# Side-chain replacements in a nanobody directed at a hemerythrin domain

A histidine, flanked along its helix by two glutamates and bordered by a patch of leucines, marks the site considered here. The target is a hemerythrin HHE cation binding domain-containing protein from Propionispora, and the binder is a nanobody. All structures are computed, and the effect of each replacement is inferred from the predicted interface rather than measured.

Target sequence: MTFKVWNDNFSVNNPTMDADHQKMTELIGHLHELVTLQQNQSLISLLLNELVQHAESHFCREEQFLREIDSSDLEIQSIQHELYLEKVRECRAYIERGEYSKARQIVPFLNNWFLYHVETVDMKYKQ

Starting nanobody: QVQLQESGGGLVQPGGSLRLSCAASGTISSSFLLGWYRQAPGKERELVASITSTGFTLYAESVEGRFTISRDNVKNTLYLQMNSLKPEDTAMYYCRDAYTGSWGQGTQVTVSS

A model of the two together, with the target as the first chain:
């Protein structure tokens, strides 16, 4: 499976959401790089902490935007956001336990899942 | 295919400074992640510093506060400013473009004790 990176086709025509989505994909790609190159655990943990924090902040902003526009998609978005965060935290827990091989298997799913979410669910609020 | 060429290495005394440059034959503005790695004899290649297209930086603990990574997308160049150099910084330094998977050929940094 080819690792996908951000491009303008993922734009939802919302500068704040686009910037958040781009940073998300870049942090996931950064994680993939360090895991692939077998970099030390402390660096990967720092990056996973940044990814969790950014994801939490982004999802909060996105759900607030959806509330402001009275979107019927708010509940589905919130559910998918929680499932995604659960997966990111699972990856972090594997790294903290030294289960590097298991964390490595999750990273491609984190990227593909996020971009699919943007392409299919987030696009519904594109102006 | 992007080609990467490092320069700026050399022999320096402890406490000295060097600035490494990595010139790319293609645009680096599309690369989501650029980095500097180093490899000392008998050791694994390790990340020194990285920078994303949005400006997020990550540093190895051993160099934080002493090294600064930056990128100039107009000149298609990645930089590493290395201050307060120590003998432990002696290594071959490599430029990496994660988008293309490209490595440079490396530039030697030697800090004599």
């Amino acid at each position: 499976m080819t690792f996908k990176v951000w491009n303008d086709n993922f734009s939802v025509n919302n500068p704040t959401m686009d910037a958040d989505h781009q940073k998300m994909t870049e942090l996931i790609g950064h994680l993939h790089e360090l895991v692939t190159l077998q970099q030390n655990q402390s660096l990967i943990s720092l990056l996973l902490n940044e990814l969790v924090q950014h994801a939490e902040s982004h999802f909060c902003r996105e759900e607030q935007f959806l509330r402001e526009i009275d979107s019927s998609d708010l509940e589905i978005q919130s559910i998918q956001h929680e499932l995604y965060l659960e997966k990111v935290r699972e990856c972090r827990a594997y790294i903290e336990r030294g289960e590097y091989s298991k964390a490595r298997q999750i990273v491609p799913f984190l990227n593909n899942w996020f971009l699919y979410h943007v392409e299919t669910v987030d696009m519904k609020y594109k102006q | 295919q992007v080609q990467l060429q490092e320069s700026g290495g050399g022999l320096v005394q402890p406490g000295g400074s060097l600035r490494l440059s990595c010139a790319a034959s293609g645009t680096i503005s599309s690369s989501f992640l650029l980095g500097w790695y180093r490899q000392a004899p008998g050791k694994e290649r390790e990340l020194v510093a990285s920078i994303t297209s949005t400006g997020f930086t990550l540093y190895a603990e051993s160099v934080e506060g002493r090294f600064t990574i930056s990128r100039d997308n107009v000149k298609n160049t990645l930089y590493l400013q290395m201050n307060s150099l120590k003998p432990e910084d002696t290594a071959m330094y490599y430029c990496r473009d994660a988008y293309t998977g490209s490595w440079g050929q490396g530039t030697q940094v030697t800090v004599s004790s």

Numbering runs sequentially along each chain and follows no antibody scheme. In the starting model, the histidine, target H30, forms a hydrogen bond with binder S50. Target E26 meets T52, S53 and T54 of the binder's CDR2 loop, while target E33 forms a salt bridge with R96 of CDR3. Binder F56 and L58 lie against the leucine patch. Each variant is compared with the parent sequence, meaning the best design at that point, and its replacements are carried forward only where stated.

(1) Replacing S with N at position 53, in CDR2, is predicted to be helpful. The serine's hydrogen bond to target E26 gives way to one involving the backbone, and binder F56 loses contact with target H30. These changes do not readily explain the gain. The variant becomes the parent sequence.

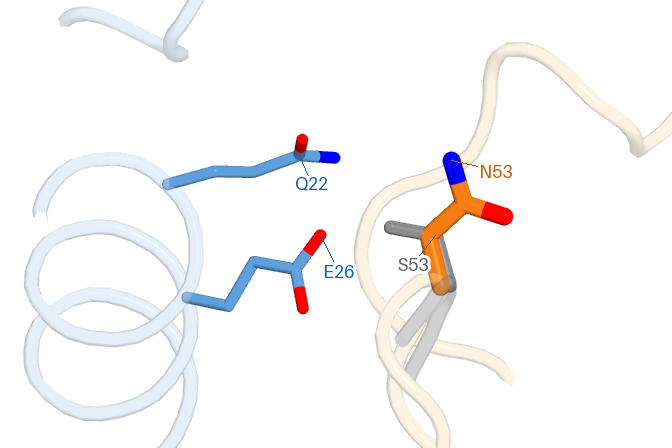
S to N at position 53 beside target Q22 and E26, with the old side chain in gray, the new one in orange and target residues in blue. Here and below, any dashes link polar atoms that lie close in one sampled model; the text follows the consensus of the predictions, so the two can differ.

(2) The change from F to Y at position 32, in CDR1, leaves predicted affinity about level. Both rings rest against target V5, E26 and G29, although only phenylalanine also reaches F3. This surface seems to accept the added hydroxyl without rewarding it, and the parent sequence is unchanged.

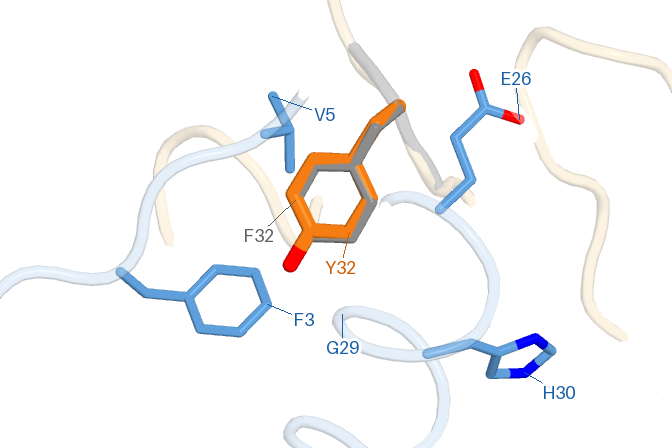
F to Y at position 32, with target F3, V5, E26, G29 and H30.

(3) With L to T at position 33 and T to H at position 52, predicted affinity falls sharply. In the parent, L33 of CDR1 lies against target H30 and E33, and T52 of CDR2 hydrogen-bonds to target E26. The variant cannot be placed reliably on the target. Lost nonpolar surface at 33 or crowding at 52 could be responsible, and this pair does not separate them.

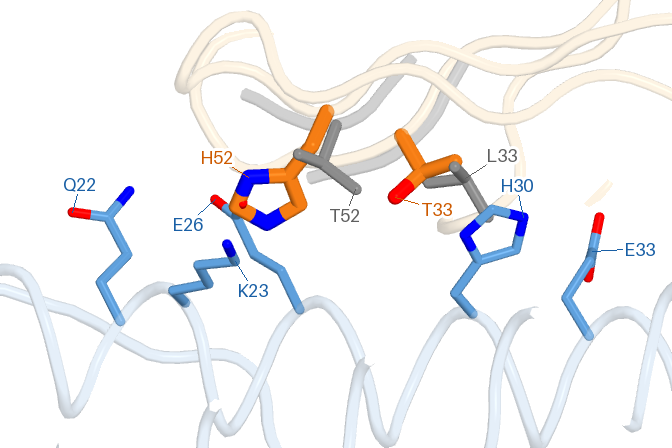
L to T at position 33 and T to H at position 52, overlaid on the parent pose near target E26, H30 and E33.

(4) Changing S to N at position 50, in CDR2, is predicted to be very harmful. Serine forms a hydrogen bond with target H30, whereas the variant has no dependable binding geometry. Asparagine can also form hydrogen bonds, so the likely difficulty is fitting its larger amide so close to the histidine.

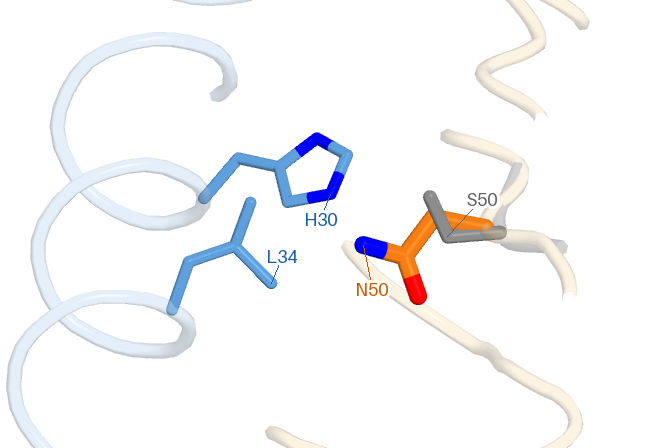
S to N at position 50, overlaid on the parent pose beside target H30 and L34.

(5) After the replacement of F with L at position 56, in CDR2, predicted affinity falls. The ring touches target L27 and E50, while leucine keeps L27 and exchanges E50 for K23. Binder L58 also loses target H30. New framework contacts, from Y37 to target E33 and from L47 to target L34, apparently do not make up for the missing aromatic surface.

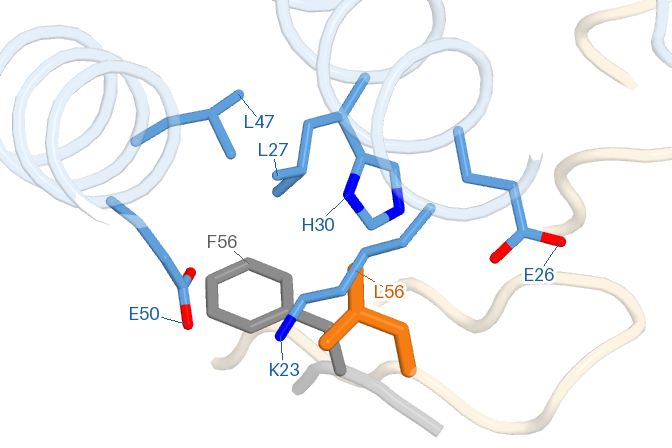
F to L at position 56, with target K23, L27, H30 and E50.

(6) Together, T to R at position 52 and Y to M at position 59 lower predicted affinity steeply. Of these CDR2 residues, T52 is hydrogen-bonded to target E26, while Y59 only grazes target L43. No trustworthy complex emerges for the variant. Arginine might seem a natural partner for the glutamate, but it may be too long for the space; a cost from the methionine cannot be excluded.

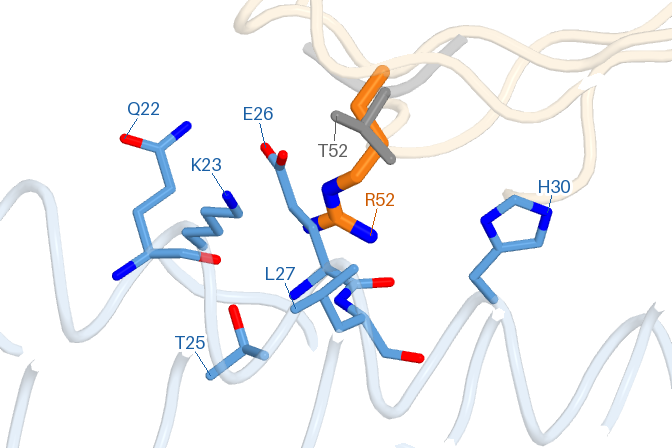
T to R at position 52, overlaid on the parent pose near target K23, E26, L27 and H30.

(7) With F to Y at position 32 and T to I at position 52, predicted affinity rises. Y32 again meets target V5, E26 and G29. I52 gives up threonine's hydrogen bond but extends its packing from target E26 to L27 and H30, while binder L58 loses contact with that histidine. Because the tyrosine alone is neutral in variant 2, the gain probably comes from isoleucine, whose compact, nonpolar side chain can cover more of the helix. Both replacements enter the parent sequence.

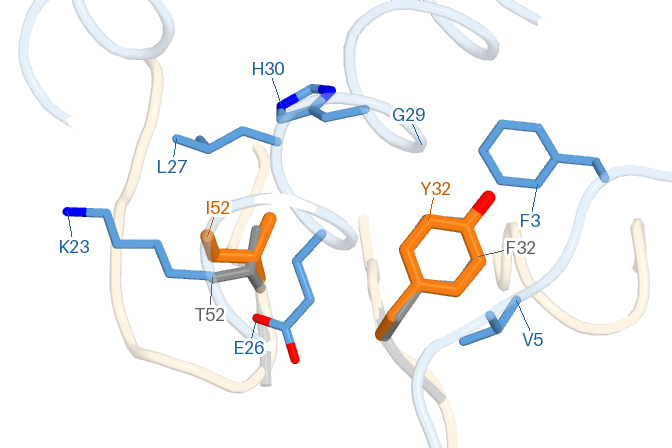
F to Y at position 32 and T to I at position 52, with target V5, E26, L27, G29 and H30.

(8) The combination of N to A at position 53 and Y to F at position 59 is predicted to be helpful. A53 retains the backbone hydrogen bond to target E26, which suggests that a polar side chain is unnecessary here. F59, like the tyrosine, only brushes target L43, and binder L47 no longer packs against target Q39. The contacts reveal neither the reason for the gain nor which replacement supplies it. Both are carried forward.

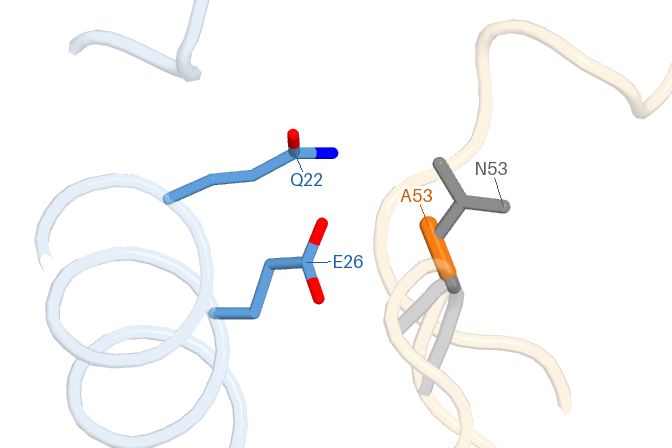
N to A at position 53, with target Q22 and E26.

(9) Pairing Y to N at position 32 with T to S at position 54 is predicted to be harmful. N32 scarcely reaches target V5, where the ring covers V5, E26 and G29. In CDR2, S54 preserves both hydrogen bonds to target E26 and the contact with K23, but loses packing against Q22 and E26. Binder A53 loses its backbone bond, although R96 gains contact with target E33 and L37. Reduced packing at either replaced position could account for the decline.

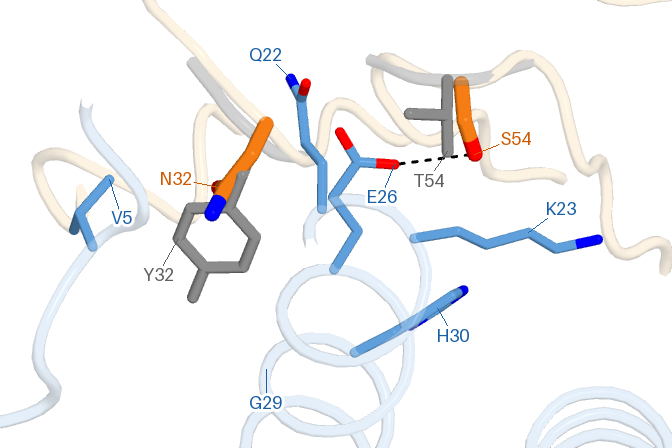
Y to N at position 32 and T to S at position 54, with target V5, Q22, K23, E26 and G29.

(10) When S to T at position 50 accompanies F to I at position 56, predicted affinity drops greatly. The parent's S50 bonds to target H30 and its F56 touches target L27 and E50, but the variant's placement is too uncertain to assign contacts. Both new side chains branch next to the backbone, and either may fit poorly.

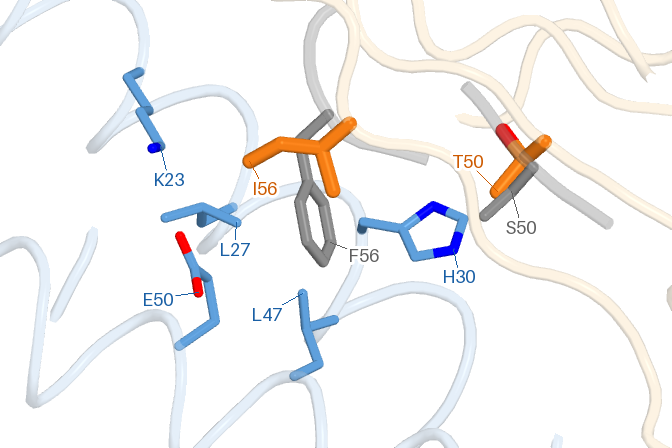
S to T at position 50 and F to I at position 56, with target L27, H30 and E50.

(11) Replacing L with A at position 58, in CDR2, is predicted to be strongly harmful. Leucine nestles against target L43 and L46, whereas alanine makes only glancing contact with H30 and L46. A methyl group is probably too short to cover this hydrophobic patch, and a new contact between binder L47 and target L34 does not compensate.

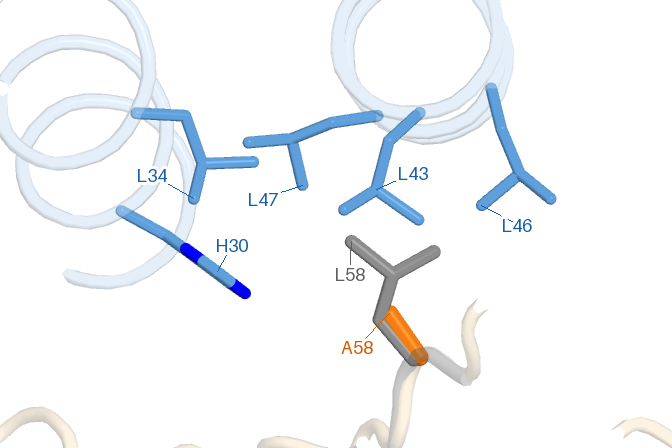
L to A at position 58, with target H30, L34, L43, L46 and L47.

(12) The change from T to F at position 54 brings a large fall in predicted affinity. Threonine fits against target Q22, K23 and E26 and holds the glutamate through side-chain and backbone hydrogen bonds. Phenylalanine makes neither bond and lies against target A19 and K23. Elsewhere, target E33 exchanges binder L33 for Y37. The bulky ring appears to shift the interface as well as removing a hydroxyl suited to the carboxylate.

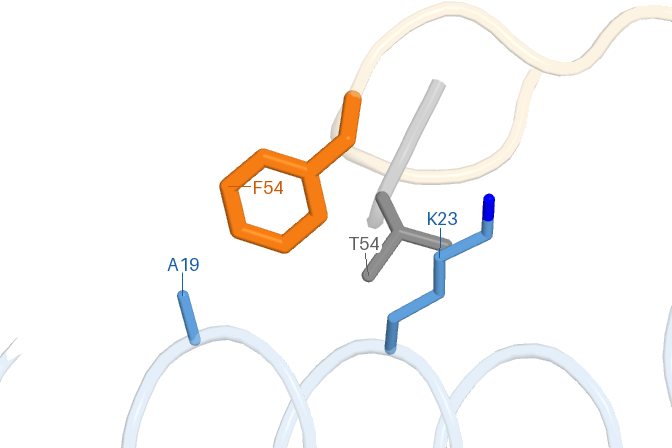
T to F at position 54 near target A19 and K23, with the parent overlaid on the variant's pose.

(13) Exchanging I for H at position 52 is predicted to be very harmful. Histidine touches only target E26, giving up isoleucine's contacts with L27 and H30. That glutamate also loses its contact with binder Y32 and its backbone bond with A53. A flat, polar ring seems a poor match for this part of the helix, which may also contribute to the result of variant 3.

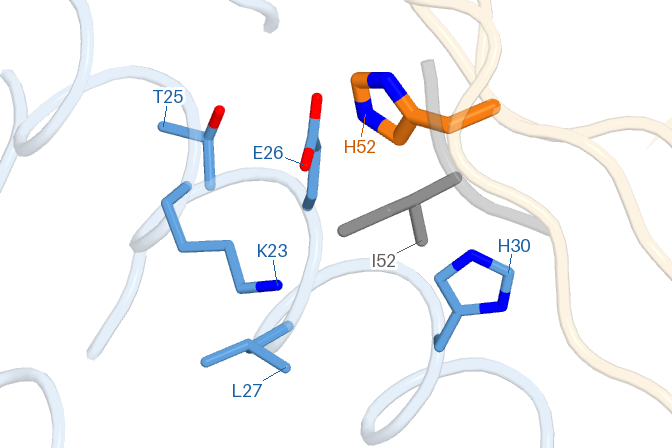
I to H at position 52, with target K23, E26, L27 and H30.

(14) With Y to H at position 32 and F to L at position 56, predicted affinity falls far below that of the parent sequence. There, Y32 covers target V5, E26 and G29, and F56 meets target L27 and E50. The variant has no reliably modelled orientation. Variant 5 casts suspicion on the leucine, but the histidine's share is unknown.

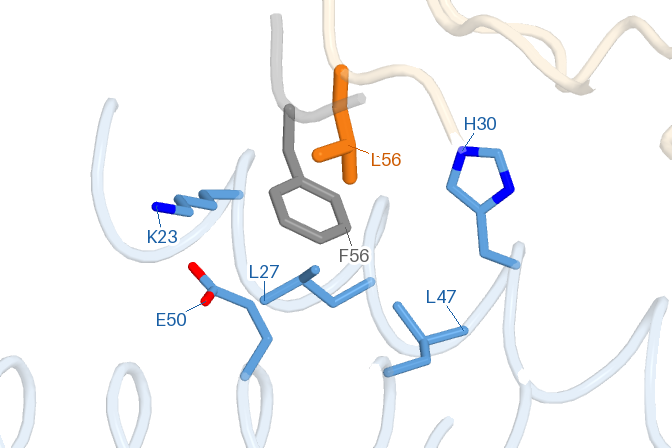
F to L at position 56, with target K23, L27, H30, L47 and E50.

(15) On its own, F to L at position 56 is predicted to be severely harmful in the current parent sequence. Without the ring that meets target L27 and E50, the binder cannot be positioned with confidence. This replacement is therefore enough to explain variant 14. Its cost is greater than in variant 5, suggesting that the size of an effect depends on the surrounding sequence.

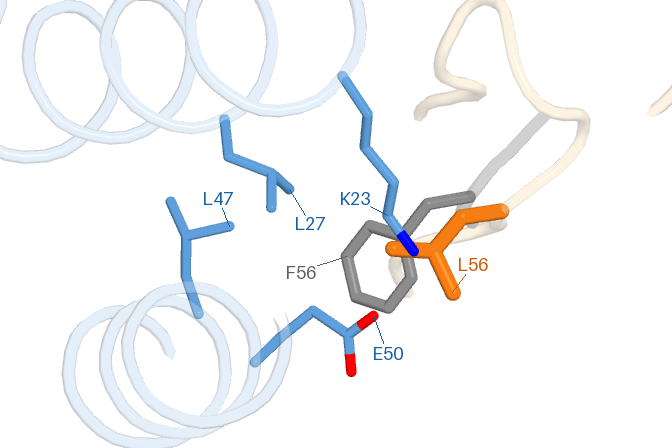
F to L at position 56, overlaid on the parent pose near target K23, L27, L47 and E50.

(16) Combining Y to R at position 32 with S to T at position 50 lowers predicted affinity sharply. R32 finds no consistent partner in place of the ring's contacts with target V5, E26 and G29. T50 still touches target H30, but without serine's hydrogen bond. Framework residues Y37 and R45 also lose their hold on target Q39. Either replacement could drive the loss.

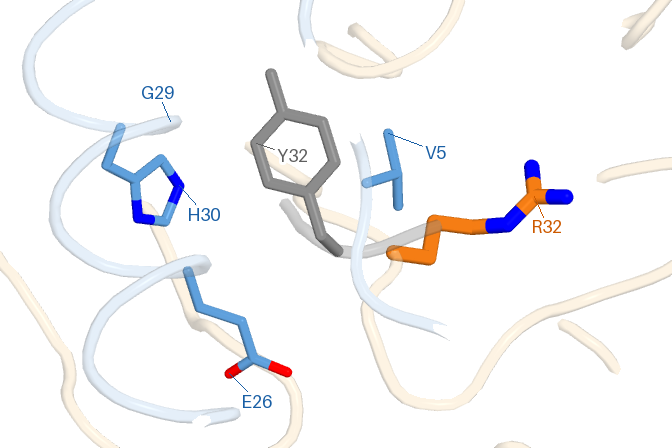
Y to R at position 32, with target V5, E26, G29 and H30.

The best design overall is variant 8, with a confidently modelled interface and a predicted affinity well above that of the start. It carries F to Y at position 32, T to I at position 52, S to A at position 53 and Y to F at position 59.

Final nanobody: QVQLQESGGGLVQPGGSLRLSCAASGTISSSYLLGWYRQAPGKERELVASIIATGFTLFAESVEGRFTISRDNVKNTLYLQMNSLKPEDTAMYYCRDAYTGSWGQGTQVTVSS

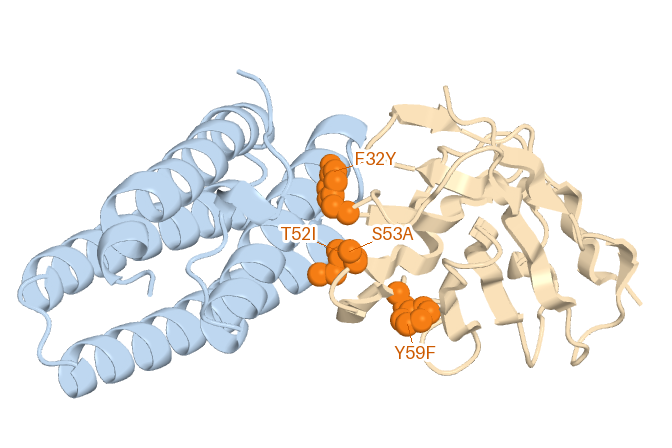
The final complex, with the target in pale blue, the binder in pale orange and the side chains that differ from the start as orange spheres.

Against this target, the predictions favor a CDR2 that combines small hydrogen-bonding residues with well-fitted hydrophobic ones. They favor serine at 50 for target H30 and threonine at 54 for target E26, together with isoleucine at 52 across target E26, L27 and H30, phenylalanine at 56 against target L27 and E50, and leucine at 58 against target L43 and L46. Alanine suffices at 53, where the bond involves the backbone, and either phenylalanine or tyrosine suits 32. The salt bridge from binder R96 and the framework contacts around target L37 and Q39 are present in the final model, but no replacement tests them directly.

The predictions disfavor asparagine at 50, histidine at 52, a bulky ring at 54, leucine in place of the ring at 56, and truncation at 58. Threonine at 50, arginine at 52, and asparagine, histidine or arginine at 32 also look unfavorable, although that evidence comes only from paired replacements.